# Reshaping an antibody interface against HspQ

The target is heat shock protein HspQ from Gammaproteobacteria: MENDILFNIGQLIYHKKFNYRGVIIDVDPHFMLTEQWYQKMANSQPPKDQPWYHVLVHNSAQQTYVAQRNLTDDKSQKPINHPEIDHHFSGFSEGKYNLGLRIN

The starting antibody Fv, with its heavy and light chains each numbered sequentially: VH: QVQLVQSGAEVKKPGASVKVSCKGSGYDEDYLDVHWVRQAPGQRLEWIGEIFLQYDFRRYNQKFKGRVTLTVDISASTAYMELSSLRSEDTAVYYCARPDESDYSFLIWGQGTLVTVSS VL: DVVMTQSPLSLPVTPGEPASISCRSSQSVQLPGFFDLLNWYLQKPGQSPQLLIYGADDRASGVPDRFSGSGSGTDFTLKISRVEAEDVGVYYCMQHIIRPRTFGQGTKVEIK

Folding the sequences together gives this model.
Amino acid sequence: MENDILFNIGQLIYHKKFNYRGVIIDVDPHFMLTEQWYQKMANSQPPKDQPWYHVLVHNSAQQTYVAQRNLTDDKSQKPINHPEIDHHFSGFSEGKYNLGLRIN
Amino acid sequence: QVQLVQSGAEVKKPGASVKVSCKGSGYDEDYLDVHWVRQAPGQRLEWIGEIFLQYDFRRYNQKFKGRVTLTVDISASTAYMELSSLRSEDTAVYYCARPDESDYSFLIWGQGTLVTVSS
Amino acid sequence: DVVMTQSPLSLPVTPGEPASISCRSSQSVQLPGFFDLLNWYLQKPGQSPQLLIYGADDRASGVPDRFSGSGSGTDFTLKISRVEAEDVGVYYCMQHIIRPRTFGQGTKVEIK
Repeated sequence: MENDILFNIGQLIYHKKFNYRGVIIDVDPHFMLTEQWYQKMANSQPPKDQPWYHVLVHNSAQQTYVAQRNLTDDKSQKPINHPEIDHHFSGFSEGKYNLGLRIN
Repeated sequence: QVQLVQSGAEVKKPGASVKVSCKGSGYDEDYLDVHWVRQAPGQRLEWIGEIFLQYDFRRYNQKFKGRVTLTVDISASTAYMELSSLRSEDTAVYYCARPDESDYSFLIWGQGTLVTVSS
Repeated sequence: DVVMTQSPLSLPVTPGEPASISCRSSQSVQLPGFFDLLNWYLQKPGQSPQLLIYGADDRASGVPDRFSGSGSGTDFTLKISRVEAEDVGVYYCMQHIIRPRTFGQGTKVEIK
């Protein structure tokens, strides 16, 4: 099915439409916010029945909620500058953030 | 009318397992998204985990990793939570909850199932 | 995990008077556009929790307008403009910005 989760927690991603880098901190298998949020914030009308991600935005204090269709892998291998990074991750190596504990 | 009806109270010894059921009625049964939450006596509500079967998606609170199994029987419209290796600290009321279709906000709750773990 | 802290933990109220409950989160629960992923629940004696407020300030269907929510980011308030006897119970805030979903300690509202 087209619903496969393609990106993992700690993975660097690039938003194809708004051209920013970020790191994934959580994933939903489908859209899980309100219709009010969707109508106001999701102008491109991305599919609700595919994965959506919580993302810390590089060079920002913002956290966003982004449809899988709008994301691609970030090939820069560079860390994310965000004030909440250490709340979520213990380290950065090989272009990925690590949780510090095994998470299944 | 939409309802979640849970199985009856259980008394268990430490080290045993318990399986709590949560039967839905009055829904469109095609997509059963279920959360599980517990409340120990005098304690805050604690999220256990969730199962979104149509997406083959399960997520557990790490406090329960390895002890909780969440399943759904679609033909019976019934979700199950199994908690193994029970301890006295697991004595609690266990709730199932279903999010609202339009804003995933734990809108509909089962009546709760008391699980008592005592020697 | 996001820690949710409520105050007060116990709130005796005279019927007909207002009540106010505070909830603070250890990190922001806000998405862009001023959408706070913060819910309020009421658990009446002997009952399951019920949703009162979602999105920090939107009342769930069937919830009386004496209940209102406010706040943003990390600091939230639930207000009851005139407390009625049926409002007795324990009030919880919950965040759903990130897993695990976490609840405040609860605020027990009682009639004096």

Every structure and binding outcome here is predicted by computation, not measured.

## The CDR-L3 arginines and the CDR-H2 rings

The first candidate makes the replacement light R99->A. The arginine forms salt bridges with target D26 and D28 and hydrogen-bonds to the backbone of target V27, while its own backbone bonds to D26.

Light R99->A is a predicted loss for binding, so the starting design remains the template, the best design so far and the base for the next candidate. No reliable bound arrangement emerges. The likely reason is that alanine has neither the charge nor the reach to engage the two aspartates.

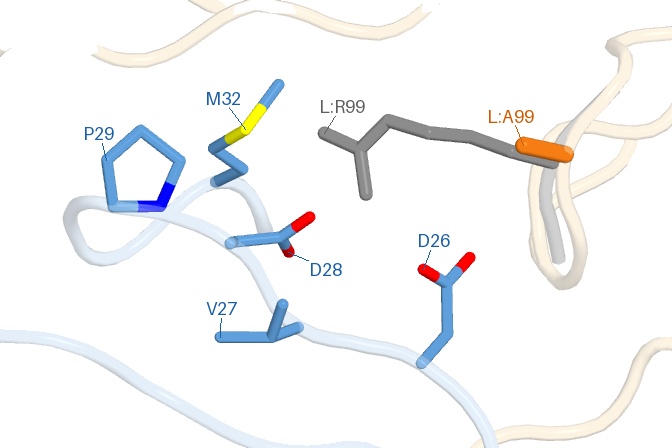
Light R99->A overlaid on the template's pose near target D26, V27 and D28, with the old side chain gray, the new one orange and target residues blue. Dashes in these pictures mark polar contacts in a single prediction; the text counts only contacts that most of the models share.

The next candidate pairs heavy F52->N with light Q27->S. The phenylalanine rests against target P29 and M32, and the glutamine grazes target E84, H87 and H88.

This binder is expected to hold HspQ less avidly than the template, and its placement is uncertain. Trading a ring for a small polar group beside proline and methionine is a plausible cost, but the effects of the two replacements cannot be separated.

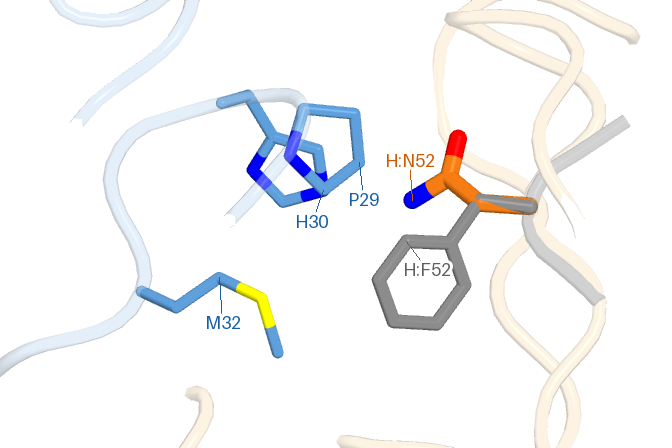
Heavy F52->N overlaid on the template's pose, with target P29, H30 and M32.

Heavy F57->M changes another ring in CDR-H2, one that lies against target I5 and P29.

Predicted binding is essentially unaffected, and the template keeps phenylalanine. Methionine reaches the same residues, which suggests that a flexible nonpolar chain can stand in for the ring. Elsewhere, heavy R59 gains a hydrogen bond to the target V27 backbone and light I98 meets target H88, while heavy Y104 loses its packing with target H30 and F31.

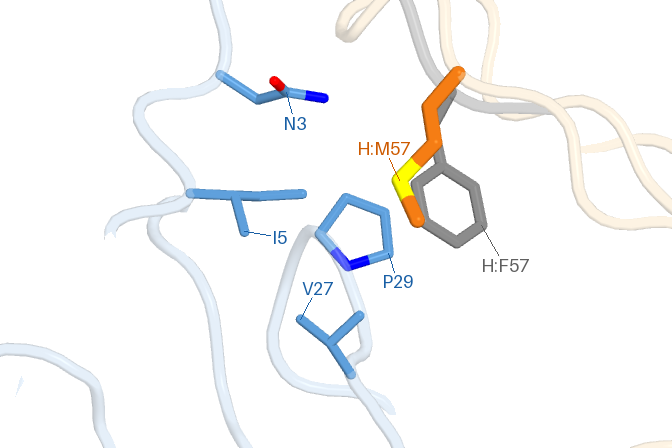
Heavy F57->M beside target I5 and P29.

Light R101->Q replaces an arginine that only brushes target D26, D28 and M32.

The replacement is a computed loss for binding, leaves no dependable pose and is dropped. Charges act beyond direct contact, so this arginine may help complement the acidic patch. It could also support the shape of CDR-L3.

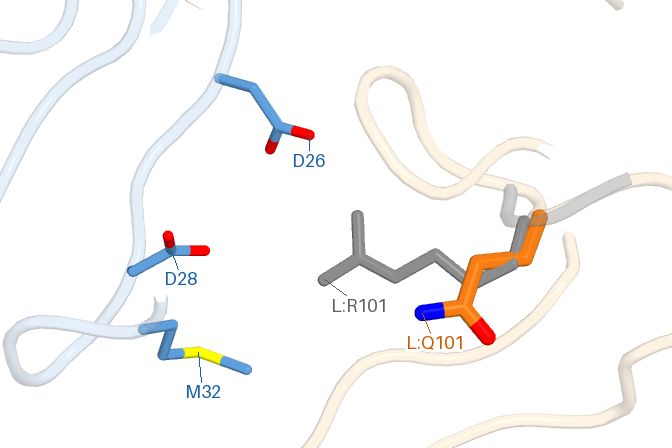
Light R101->Q overlaid on the template's pose near target D26, D28 and M32.

## Around target M32 and L33

Heavy Y104->V and light L31->V come together. The tyrosine hydrogen-bonds to target H30 and covers H30, F31 and M32. The leucine nestles among target L33, Q63, T64 and Y65.

The resulting binder is predicted to bind less avidly than the template, and it cannot be placed with confidence. Valine is shorter than either original residue and may leave gaps, though either site could be responsible.

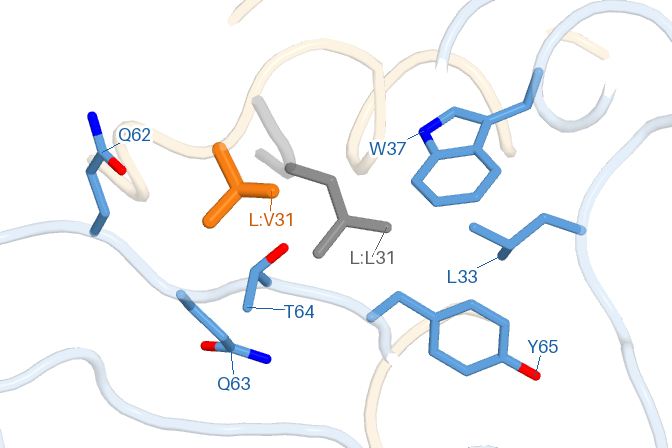
Light L31->V among target L33, Q63, T64 and Y65.

Light L37->W puts tryptophan in place of a leucine that touches target L33.

Modelled binding suffers, and the leucine stays. There is no trustworthy complex to inspect, but the double ring may be too bulky for a space that leucine fits.

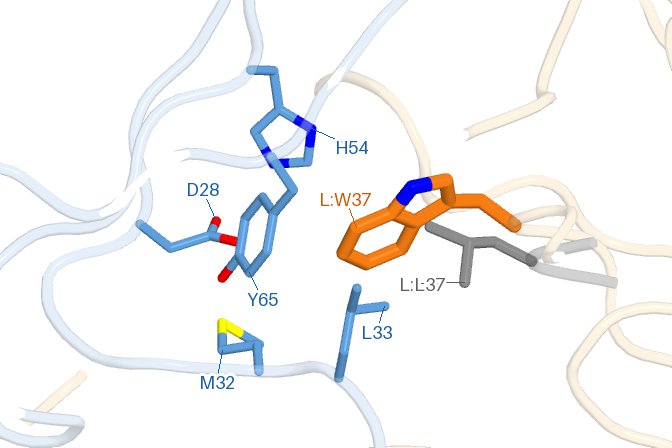
Light L37->W with target M32, L33, H54 and Y65.

## CDR-H2 and target P29

Heavy Y55->Q changes a tyrosine that leans on target P29 and H30.

This is a predicted gain for binding, and heavy Q55 enters the template. Glutamine keeps both contacts, while heavy Y104 loses its packing against target F31. The position apparently has no need of a ring, although the contacts do not explain why glutamine is preferred.

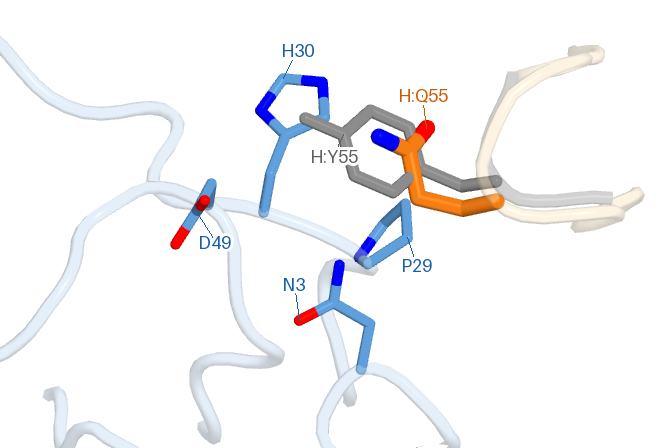
Heavy Y55->Q next to target P29 and H30.

Heavy F57->Y adds a hydroxyl to the ring that sits against target I5 and P29.

The binder is expected to bind far more avidly than the template, and it becomes the new template. Tyrosine touches the same residues and gains no hydrogen bond to the target, so the size of the effect is unexplained. Since methionine only matches phenylalanine here, one possibility is that the site suits a nonpolar ring with a polar tip that can face water.

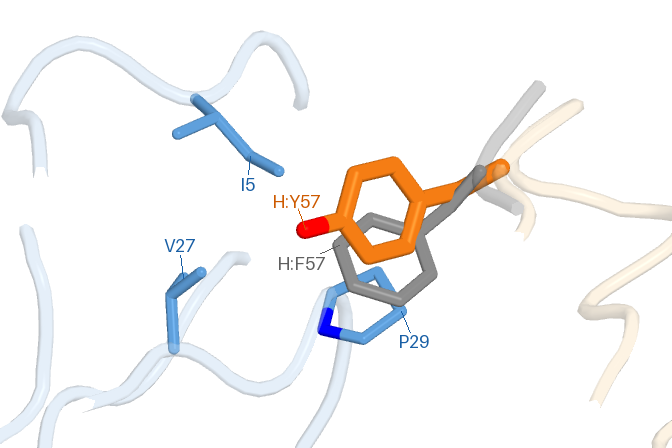
Heavy F57->Y with target I5, V27 and P29.

## The target strands at Q63 and D26

Light I97->L moves the branch point of a side chain that contacts target Q63.

In the prediction, binding suffers, and isoleucine is retained. Leucine still touches Q63, and its backbone now hydrogen-bonds to target H54. The backbone of light G33 also bonds to target K40, and heavy Y104 settles against target M32. These added contacts do not account for the decline. Perhaps isoleucine, branched close to the backbone, better supports the loop.

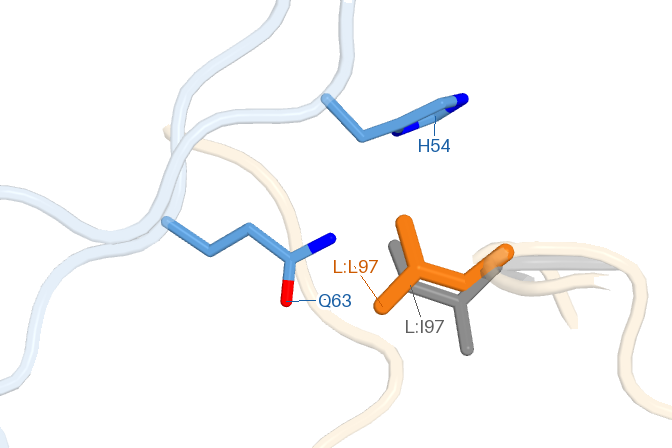
Light I97->L beside target H54 and Q63.

Another candidate combines heavy D103->N with light R99->K. In the current template the aspartate just skims target M32, while the arginine holds its network with target D26, V27 and D28.

The pair is a large predicted loss for binding, yields no convincing pose and is discarded. Lysine keeps the positive charge but lacks arginine's flat, forked tip, which can bond to several partners at once. That is a likely cause, though the heavy-chain replacement may contribute.

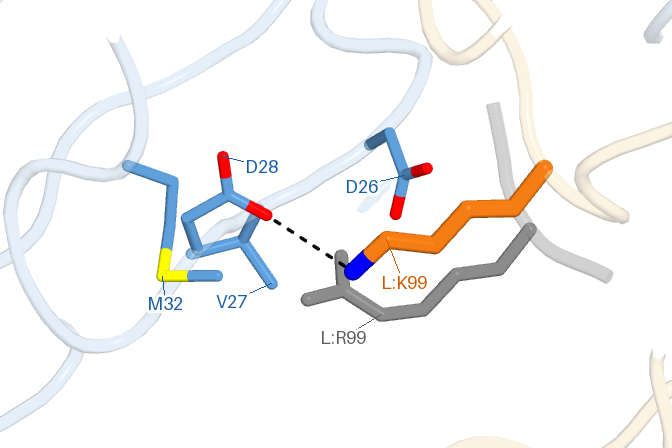
Light R99->K facing target D26, V27 and D28.

Light L31->I puts an isomer in place of the leucine lodged against target L33, Q63, T64 and Y65.

By prediction, this binder should bind less avidly than the template, so leucine stays. Isoleucine gives up those contacts and meets target W37 instead. The light P32 backbone gains a hydrogen bond to W37, and heavy Y104 picks up target M32. The changed branching seems to shift CDR-L1 toward W37, which probably does not repay the lost packing.

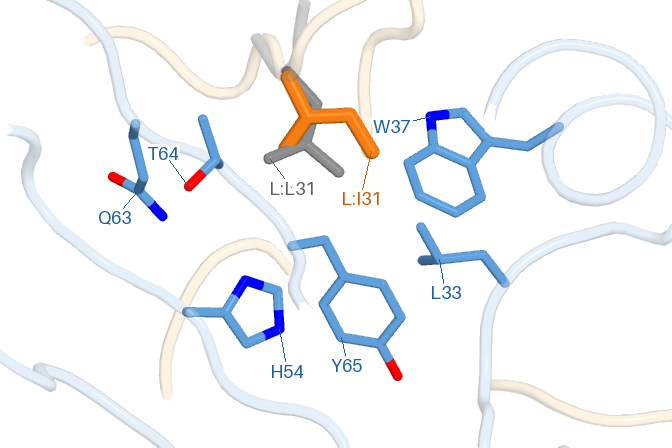
Light L31->I with target L33, W37, Q63, T64 and Y65.

Next, heavy R59->T accompanies light L31->R. The heavy-chain arginine forms a salt bridge with target D26 and bonds to the target V27 backbone. The leucine occupies the same patch between target L33 and Y65.

Computed binding suffers greatly, no credible complex forms, and the template is unchanged. One replacement removes a partner for an acidic residue, and the other puts a charge where a hydrophobic side chain sat. Either or both could explain the result.

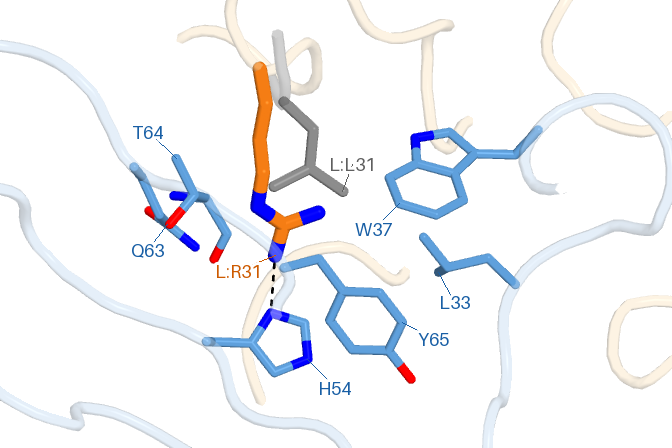
Light L31->R near target L33, Q63, T64 and Y65.

Light R99->F tries an aromatic ring in place of the arginine that bridges target D26 and D28.

It is a large loss for modelled binding and is not kept. The binder again has no well-defined position. Together with the alanine result, this suggests that the site depends on charge and hydrogen bonding, which bulk cannot supply.

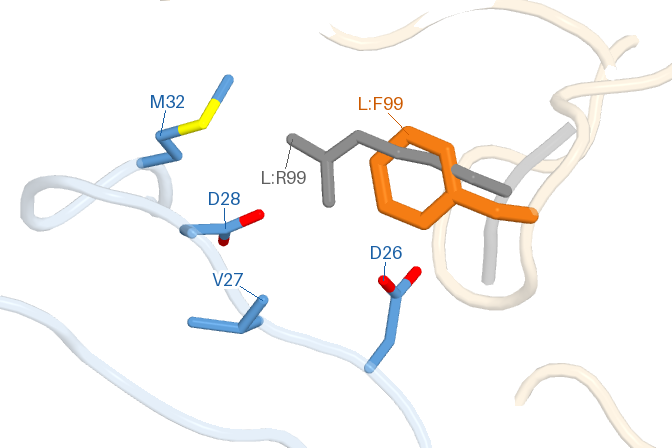
Light R99->F overlaid on the template's pose by target D26, V27 and D28.

## The heavy-chain loops and their light-chain neighbors

Heavy Q54->K adds a positive charge at a CDR-H2 position with no consistent target contact.

Predicted binding improves, and heavy K54 joins the template. Lysine makes no lasting contact either, though heavy Y104 gains packing on target M32. That same gain appears in less favored candidates, so it is a poor explanation. Longer-range attraction to the target's acidic residues is possible.

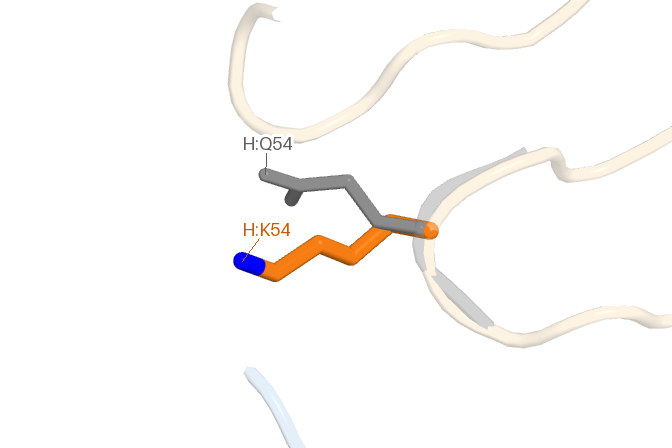
Heavy Q54->K, with no target residue near enough to be drawn.

Heavy Y57->K is combined with light I97->L. The tyrosine lies on target I5 and P29, and the isoleucine on target Q63.

This binder is expected to bind far less avidly than the template and is set aside. Both new residues keep those partners, and heavy R59 gains a bond to the target V27 backbone, but light I98 loses its hold on target I25 and D26. Lysine probably suits the nonpolar patch poorly. However, light I97->L is unfavorable alone on an earlier template, so lysine cannot take all the blame.

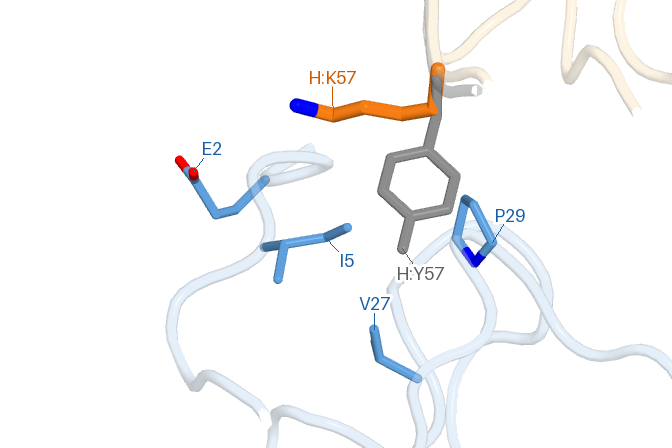
Heavy Y57->K with target E2, I5, V27 and P29.

Heavy L32->V arrives with light P32->D. The leucine has no persistent contact with HspQ, and the proline only lightly touches target W37, M41, Q62, Q63 and T64.

The pair is a computed gain for binding, and both are carried forward. Heavy V32 still makes no steady contact. Light D32 hydrogen-bonds to target W37, presses against W37 and M41, and forms a backbone-to-backbone hydrogen bond with target Q63. In addition, light F34 meets target K40, light Q27 bonds to target H88, and heavy R59 bonds to the target V27 backbone.

Proline restricts a loop and has no backbone NH to donate, so aspartate may let CDR-L1 settle closer while adding a hydrogen-bond acceptor. Neither replacement is tested alone, however, and the credit belongs to the pair.

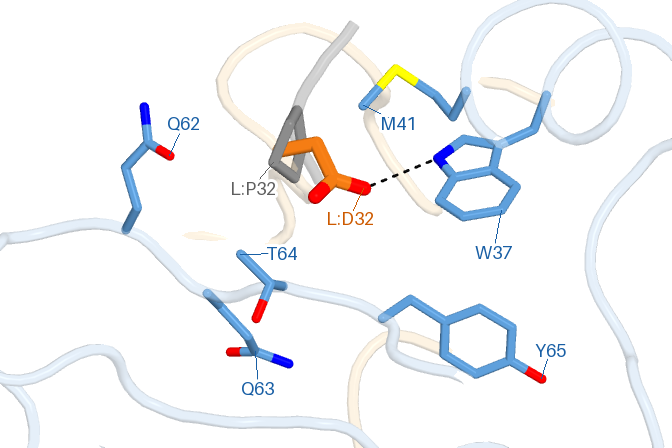
Light P32->D among target W37, M41 and Q63.

Heavy Y104->M replaces the CDR-H3 tyrosine, which now lies across target F31, M32 and L33.

The binder is predicted to bind about as avidly as the template, which keeps its tyrosine. Methionine makes no stable contact with the target, so the ring's packing may contribute less than its position suggests.

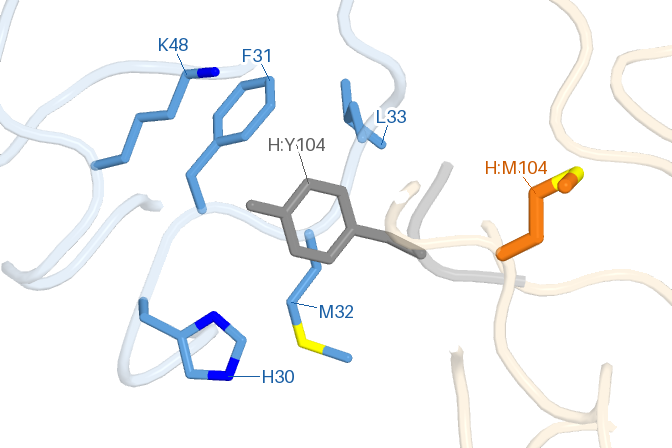
Heavy Y104->M near target H30, F31, M32 and L33.

## The whole interface

The best design carries heavy L32->V, Q54->K, Y55->Q and F57->Y, together with light P32->D. Its predicted binding is far better than the starting antibody's, and its interface is modelled with confidence.

Its sequence is: VH: QVQLVQSGAEVKKPGASVKVSCKGSGYDEDYVDVHWVRQAPGQRLEWIGEIFLKQDYRRYNQKFKGRVTLTVDISASTAYMELSSLRSEDTAVYYCARPDESDYSFLIWGQGTLVTVSS VL: DVVMTQSPLSLPVTPGEPASISCRSSQSVQLDGFFDLLNWYLQKPGQSPQLLIYGADDRASGVPDRFSGSGSGTDFTLKISRVEAEDVGVYYCMQHIIRPRTFGQGTKVEIK

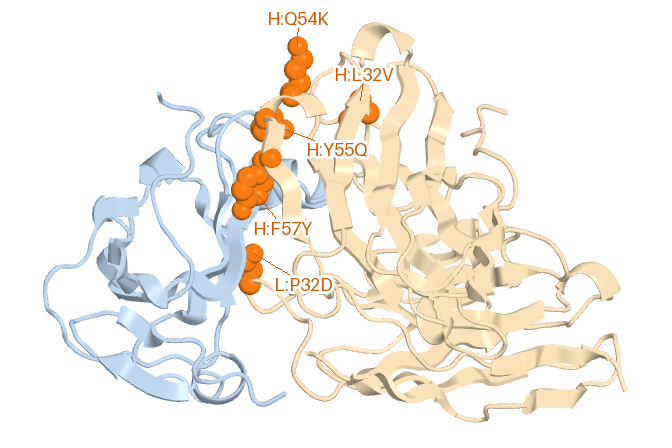
The whole final complex, with HspQ pale blue, the binder pale orange and side chains that differ from the start as orange spheres.

The predictions favor a binder that meets target D26 and D28 with arginines. Light R99 is the clearest case, and light R101 matters despite its faint contacts. Heavy R59 adds a salt bridge, though its contribution is never isolated.

Around target I5, P29 and H30, they favor tyrosine at heavy 57 and glutamine at heavy 55, with lysine just off the interface at heavy 54. Heavy F52 packs here too and is prudent to keep. Heavy 104 looks more forgiving, at least toward methionine.

On the light chain, the preferred hydrophobic shapes are specific: leucine at 31 and 37 against target L33, and isoleucine at 97 against target Q63. Aspartate at light 32, favored in company with heavy V32, adds hydrogen bonds to target W37 and Q63.

The predictions argue against removing the CDR-L3 arginines, enlarging light 37 to tryptophan, or treating leucine and isoleucine as interchangeable. On the weaker evidence of paired replacements, they also disfavor lysine at light 99 and positive charges at light 31 or heavy 57.